Nanobody swaps against a PBCV-specific basic adaptor domain

Our target is a PBCV-specific basic adaptor domain-containing protein from the Phycodnaviridae, a family of algal viruses.

Here is its sequence, which may be just one domain: MTTLYSMVVHLYKLKSGPKKFKAEFIDDKTKKKVKTVQFGARGYEDYTIHKDPERYRRYKDRHREKENWTRAGRHTAGFWSRWLLWSDPSFSKALKITEDKLGDKIVYKH

The site combines helices, which mix charged and hydrophobic side chains, with two stretches of loop.

We start from this nanobody: QVQLQESGGGLVQPGGSLRLSCAASGTTISDNIMGWYRQAPGKERELVASIFAAGSTEYAESVEGRFTISRDNVKNTLYLQMNSLKPEDTAMYYCRDFDTGSWGQGTQVTVSS

Predicted starting complex, target first:
């Protein structure tokens, strides 16, 4: 028997507070929230605002040794920032690649 | 060891076309941010095209509408299709992998009547 569950992640853009986004991990069977990750410090520009790959390189140099960007790191702010905010200037394409790296479905809640 | 090997440069008349290739080894480029730079004699290298992790592209104003960056993930190869070439496009063209920081050795493009 597998103990792995299909999760659905509800992604929110936050209107206020120190973080721009919140990801809530929902167990698809029980519908209970099992984890919350907040990420994207407010007041800092990220890659979705800038189309400059040299800024991406500086970001990667600062973060790659300290963070886990694989599925195992999915409950950390670093994972979400890397893939949603620092992968592609198109939000919809960044969301798609984040979903691919995550391995769980993402539902963007406005 | 990451290596980027450019090819496809050459001499071409104004209005002509070339396709540059950048074959990558020691890294998989499918999710990397990649770009093409060029450097004309006496000038600094300039970024002319970039492709982001999920396929978005950006171009320098001077080449937009004429150049197309793309990649083939099966061949692990980056491309630059250059159409409607002008003498001003004459330069050494370099491939860059922004994830690894690597540069290719360059391929010369010369546009001359």
């Amino acid at each position: 028997m597998t103990t792995l569950y299909s999760m659905v992640v509800h992604l929110y853009k936050l209107k206020s507070g120190p973080k721009k986004f919140k990801a809530e991990f929902i167990d698809d069977k029980t519908k209970k929230k099992v984890k919350t990750v907040q990420f994207g410090a407010r007041g800092y520009e990220d890659y979705t605002i800038h189309k400059d790959p040299e800024r991406y390189r500086r970001y990667k140099d600062r973060h790659r040794e300290k963070e886990n960007w694989t599925r195992a790191g999915r409950h950390t702010a670093g994972f979400w920032s890397r893939w949603l905010l620092w992968s592609d200037p198109s939000f919809s394409k960044a969301l798609k690649i984040t979903e691919d790296k995550l391995g769980d479905k993402i539902v963007y809640k406005h | 060891q990451v290596q980027l090997q450019e090819s496809g440069g050459g001499l071409v008349q104004p209005g002509g076309s070339l396709r540059l290739s950048c074959a990558a080894s020691g890294t998989t480029i499918s999710d990397n941010i990649m770009g093409w730079y060029r450097q004309a004699p006496g000038k600094e290298r300039e970024l002319v095209a970039s492709i982001f992790a999920a396929g978005s592209t950006e171009y320098a104003e001077s080449v937009e509408g004429r150049f197309t960056i793309s990649r083939d993930n099966v061949k692990n190869t980056l491309y630059l299709q250059m159409n409607s070439l002008k003498p001003e496009d004459t330069a050494m063209y370099y491939c860059r992998d922004f994830d690894t920081g690597s540069w290719g050795q360059g391929t010369q493009v010369t546009v001359s009547s």

Numbering runs sequentially along each chain, without an antibody scheme. The binder's CDR2 lies against target K51 and the S87 to P89 loop, while CDR3 faces the target helix bearing P53, E54, Y56, R57 and K60. Every structure and binding effect here is computed, and none is measured. Each mutant is compared with its parent, the best design so far.

1. Under two CDR2 swaps, F to I at position 52 and E to M at position 58, predicted affinity moves sharply downward. In the parent, F52 rests against target Y47, K51, D88 and P89, and E58 forms a salt bridge with K51. The mutant cannot be placed reliably, so the lost ring, the lost charge or both could be responsible.

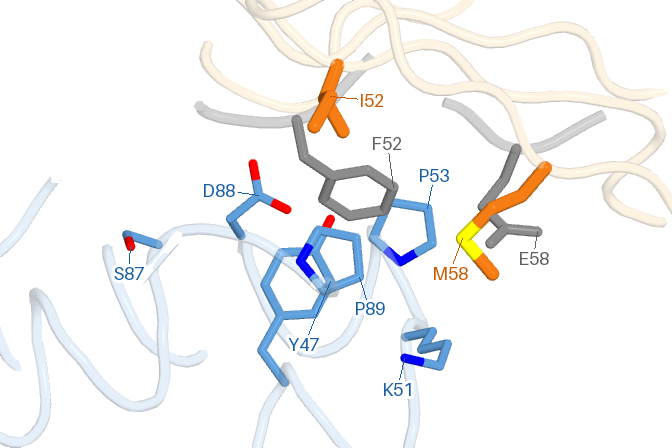
F to I at position 52 and E to M at position 58, old side chains gray and new ones orange, with target residues including Y47, K51 and P89 in blue. Here and below, any dashes link polar atoms that lie close in one sampled model; the description keeps to bonds found in a majority of the models.

2. If I to V at position 33 and F to H at position 98 are introduced, the predicted verdict for binding is impairment. In CDR1, the shorter V33 keeps target Y56 but loses Y47. In CDR3, H98 still meets target P53 and E54 and adds a hydrogen bond to E54, while binder Y37 loses its own. We cannot separate the two effects.

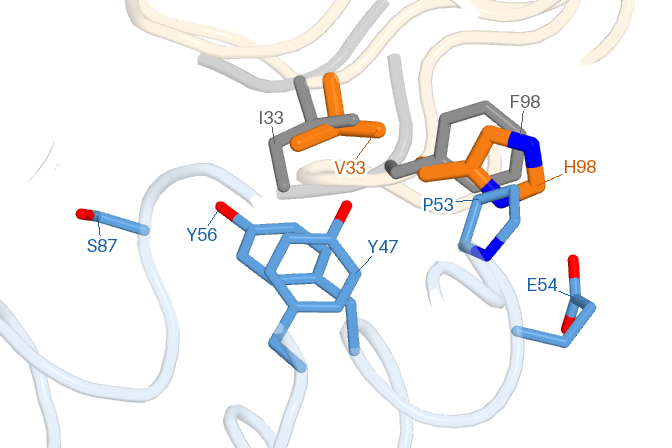
I to V at position 33 and F to H at position 98, with target Y47, P53, E54 and Y56.

3. In the event of S to W at position 56, modelled affinity decreases steeply. This CDR2 serine hydrogen-bonds to target D88 through both backbone and side chain, and touches P89. No dependable binding arrangement emerges with tryptophan, which may simply be too bulky.

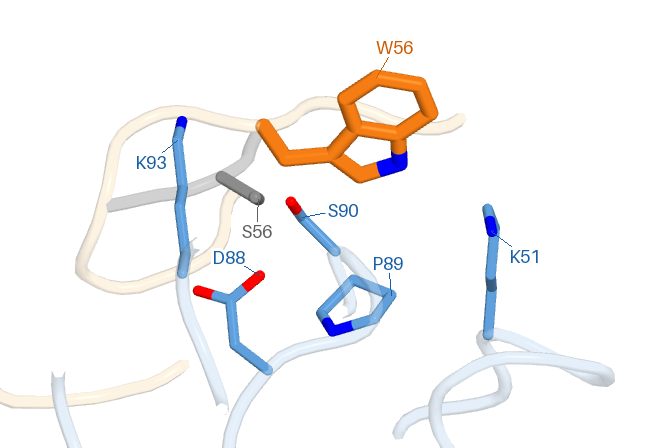
S to W at position 56, with target D88 and P89.

4. The variant with I to V at position 33 and F to W at position 52 is predicted to bind the target better. V33 again keeps only target Y56. W52 retains target D88 and P89 and trades Y47 and K51 for P53, Y56 and S87, while binder E58 loses its salt bridge. The larger ring plausibly spans helix and loop, though neither swap is tested alone. Both carry forward.

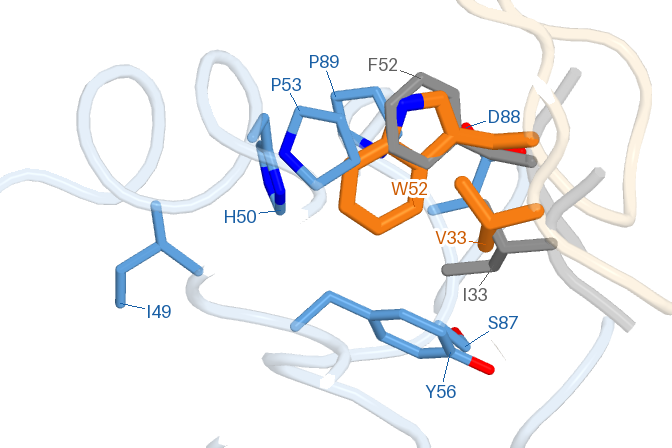
I to V at position 33 and F to W at position 52, with target P53, Y56, S87, D88 and P89.

5. Under A to D at position 54, computed affinity moves far downward. This CDR2 alanine binds target D88 through its backbone and sits against K93 and I97. The mutant has no trustworthy placement, but a carboxylate so near D88 would probably be repelled.

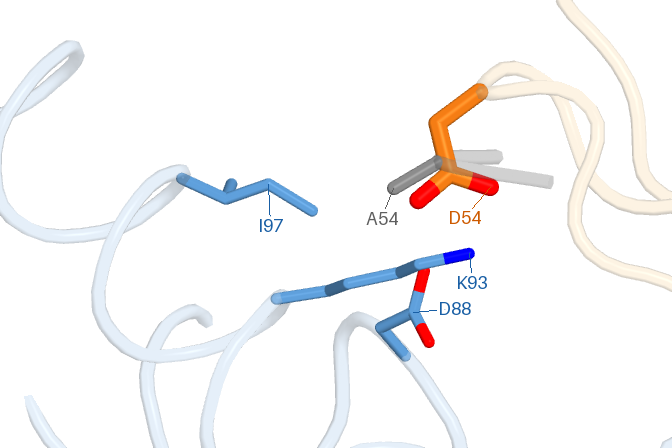
A to D at position 54, with target D88, K93 and I97.

6. If S to P at position 56 is introduced, the expected verdict is severe impairment. The parent's serine hydrogen-bonds to target D88 and touches P89. Proline removes the hydroxyl and constrains the backbone, perhaps distorting CDR2, though we have no reliable structure to check.

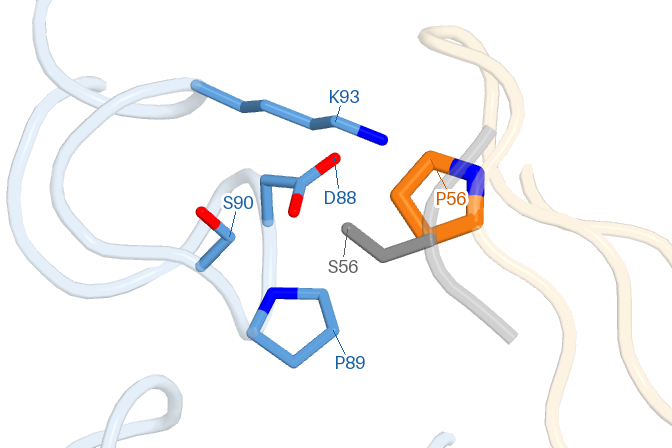
S to P at position 56, with target D88 and P89.

7. In the event of D to T at position 99, affinity is expected to decrease. In CDR3, D99 hydrogen-bonds to target Y56 and forms a salt bridge with K60. Threonine keeps the hydrogen bond but merely leans on K60, suggesting that the charge matters.

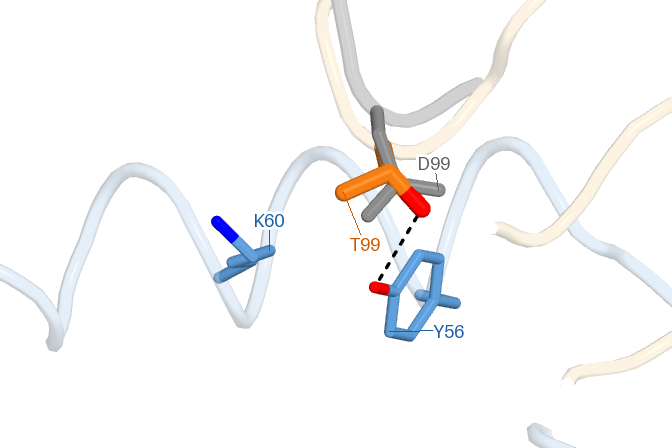
D to T at position 99, with target Y56 and K60.

8. The CDR3 variant with R to N at position 96 and T to Y at position 100 is modelled to bind worse. N96 replaces a like-charge encounter with target R57 by a hydrogen bond, but gives up the salt bridge to E54. Y100 reaches target R64, where threonine only grazed R57. Binder D31 and A53 gain contacts too, so perhaps the lost bridge outweighs these gains, although either swap could be at fault.

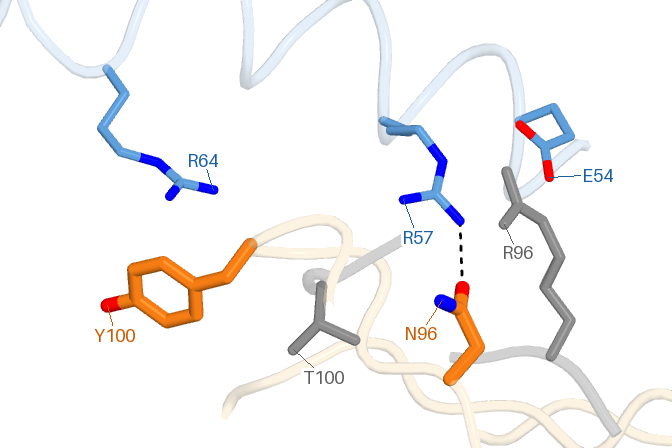
R to N at position 96 and T to Y at position 100, with target E54, R57 and R64.

9. Under D to Q at position 99, predicted affinity moves downward. The longer, neutral glutamine holds neither target Y56 nor K60 and finds no lasting replacement. Being polar is apparently not enough here.

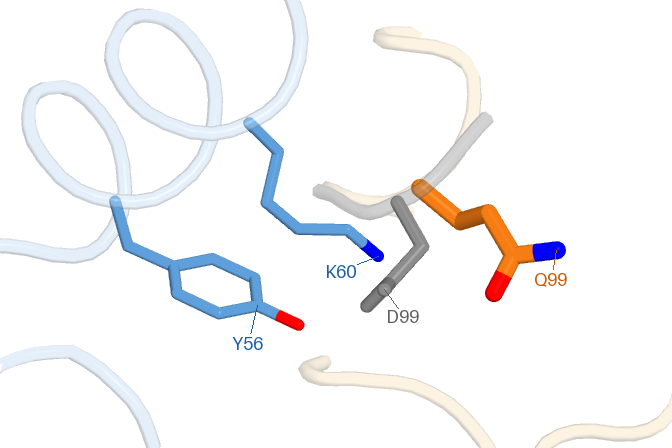
D to Q at position 99, with target Y56 and K60.

10. If A to G at position 54 is introduced, the computed verdict is improvement. Glycine gives up packing against target D88, K93 and I97 but keeps its backbone hydrogen bond to D88. Binder G55 and S56 regain their own backbone bonds to D88, and binder E58 recovers its bridge to target K51. Glycine's flexibility probably lets the turn settle around the carboxylate. This becomes the parent.

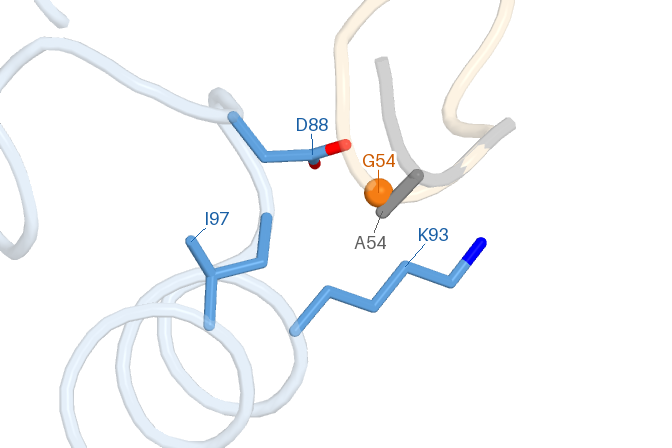
A to G at position 54, with target D88, K93 and I97.

11. In the event of F to K at position 98, predicted affinity decreases greatly. The ring covers target P53, E54 and Y56, whereas lysine keeps only P53 and forms no salt bridge with E54. Binder framework residues Y37 and L47 lose their contacts while binder D31 and A53 gain some, suggesting that the nanobody shifts.

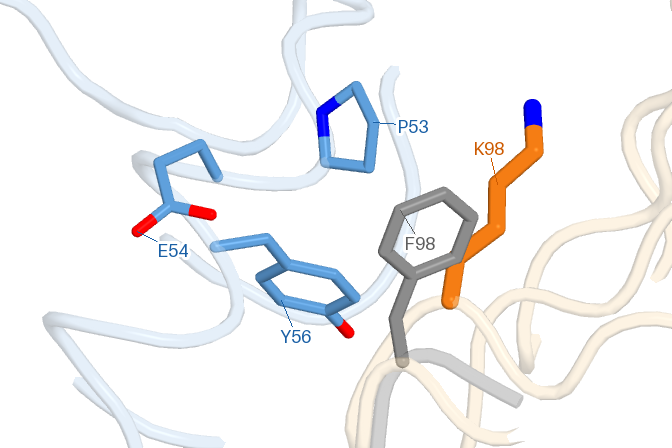
F to K at position 98, with target P53, E54 and Y56.

12. The variant with W to F at position 52 and F to L at position 98 is expected to bind worse. F52 picks up target I49 but loses D52, P53 and Y56. L98 loses target E54 and adds a backbone hydrogen bond to R57. Both side chains shrink, so thinner coverage of the helix is a plausible cause.

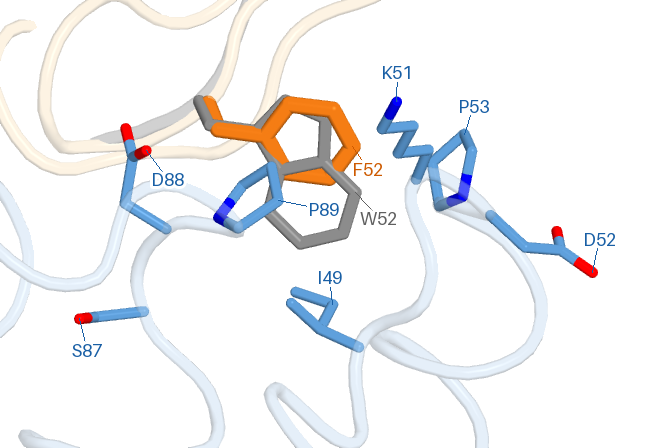
W to F at position 52, with target I49, K51, D52, P53, D88 and P89.

13. Under G to D at position 101, modelled affinity hardly moves. This CDR3 glycine just brushes target R57, and aspartate forms a salt bridge with it. However, binder Y37 loses its hydrogen bond to target E54, which may cancel the gain. The parent stays.

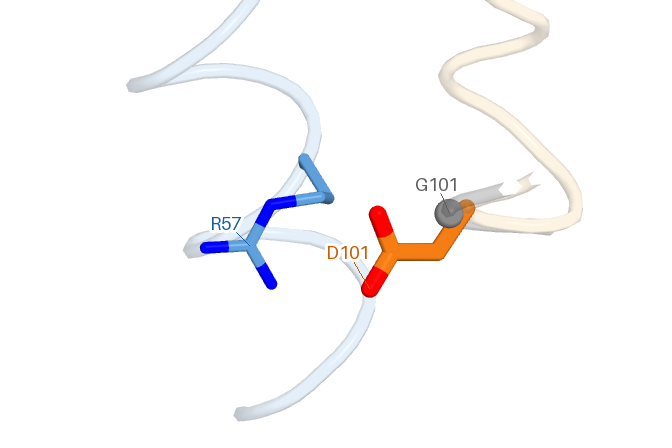
G to D at position 101, with target R57.

14. If S to Y at position 56 is introduced, the predicted verdict is impairment. Tyrosine keeps the backbone bond to target D88 but loses the side-chain one. It hydrogen-bonds to target K51 instead, and binder E58 loses its bridge to that lysine. Serine's short reach seems better matched to D88.

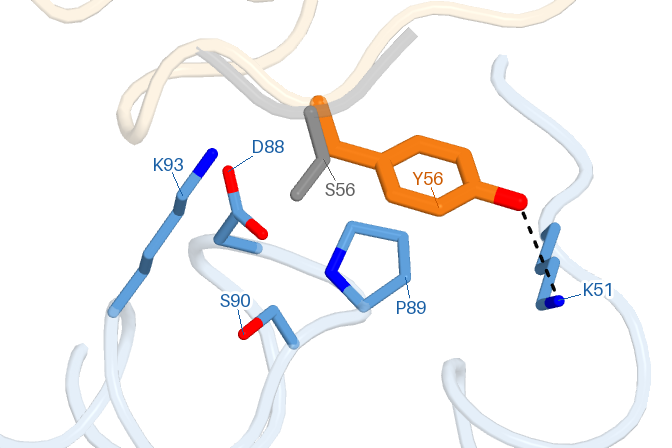
S to Y at position 56, with target K51, D88 and P89.

15. In the event of A to M at position 53, affinity is predicted to increase. This CDR2 residue keeps its backbone-to-backbone hydrogen bond with target S87, and now also nestles against W83, S87 and I97. The long, flexible side chain probably covers a hydrophobic patch beyond alanine's reach. We carry it forward.

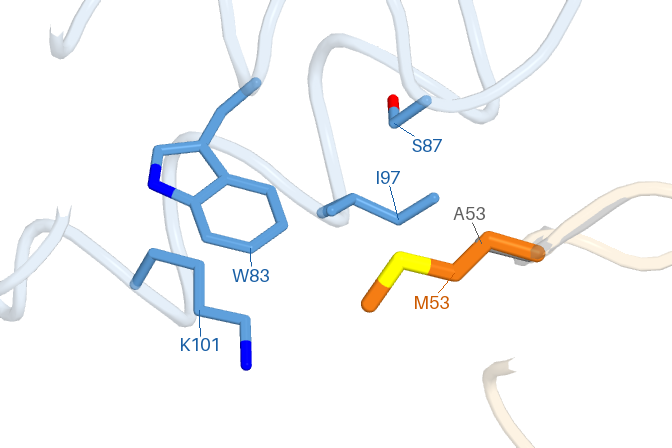
A to M at position 53, with target W83, S87 and I97.

16. The variant with D to V at position 99 is computed to bind far worse. Valine touches target Y56 and K60, and its backbone bonds to K60, but the salt bridge and the hydrogen bond to Y56 are gone. Nonpolar contact looks like a poor substitute for them.

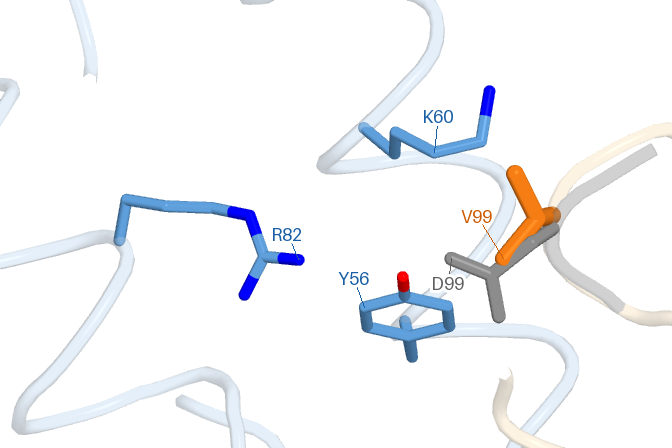
D to V at position 99, with target Y56, K60 and R82.

17. Under M to V at position 53, expected affinity moves downward. Valine preserves the backbone bond and the contacts with target S87 and I97, but falls short of W83. That points to reaching the tryptophan as part of methionine's value.

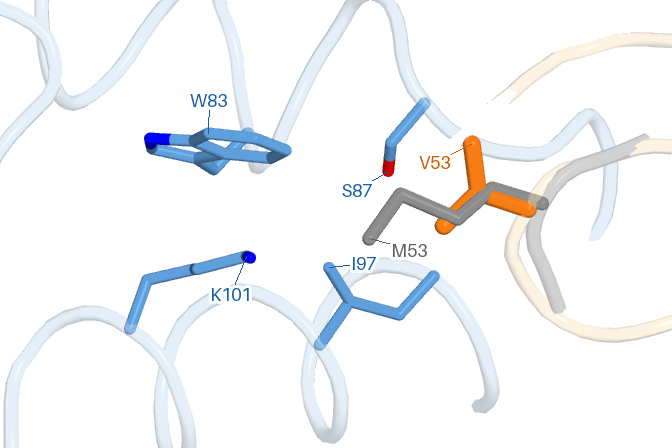
M to V at position 53, with target W83, S87 and I97.

18. If E to Q at position 58 is introduced, the modelled verdict is essentially no change. In this parent, E58 lies against target K51 without a salt bridge, and glutamine does likewise, though binder W52 loses touch with that lysine. The charge seems dispensable here. We keep the parent.

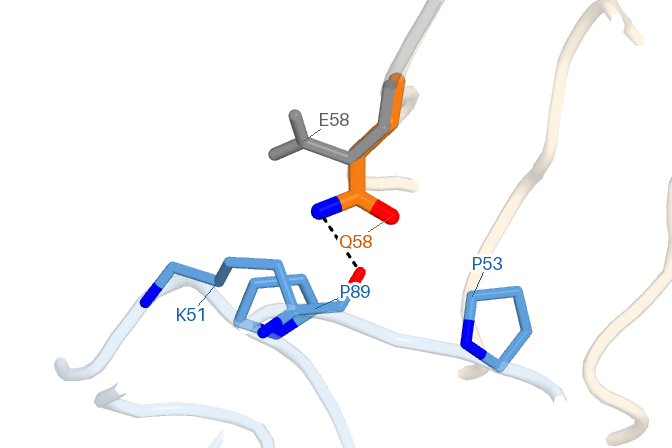
E to Q at position 58, with target K51, P53 and P89.

19. In the event of F to R at position 98, computed affinity decreases sharply. Like lysine, arginine keeps target P53 but loses E54 and Y56. Binder Y37 and M53 also lose their hydrogen bonds to target E54 and S87, respectively, so the ring may help seat the whole interface.

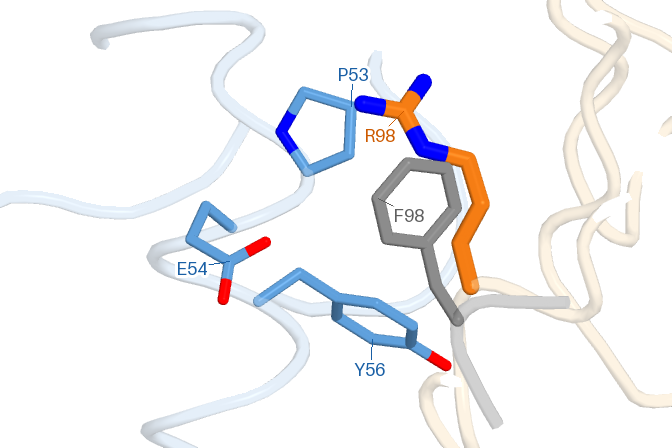
F to R at position 98, with target P53, E54 and Y56.

The best design overall is mutant 15, predicted to bind far better than the start, with a confidently modelled interface. It carries I to V at position 33, F to W at position 52, A to M at position 53 and A to G at position 54.

Here is its sequence: QVQLQESGGGLVQPGGSLRLSCAASGTTISDNVMGWYRQAPGKERELVASIWMGGSTEYAESVEGRFTISRDNVKNTLYLQMNSLKPEDTAMYYCRDFDTGSWGQGTQVTVSS

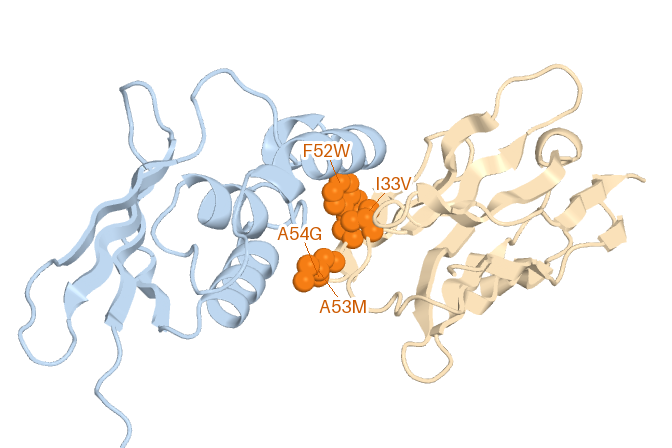
The final complex, target pale blue and binder pale orange, with side chains that differ from the start as orange spheres.

So what does this target want? In CDR2, the predictions favor a broad aromatic at 52, seen here alongside valine at 33, and a long hydrophobic side chain at 53 that reaches target W83. They favor a compact G54, G55, S56 turn that hydrogen-bonds to target D88. In CDR3, they favor phenylalanine at 98 against target P53, E54 and Y56, and aspartate at 99 for target Y56 and K60. The bonds from binder Y37 and R96 to target E54 also look worth keeping, while binder positions 58 and 101 show some tolerance.

The predictions argue against an acid at binder position 54, a bulky ring or proline at 56, a positive charge at 98, and losing the negative charge at 99. Any new contact has to be weighed against the ones it displaces.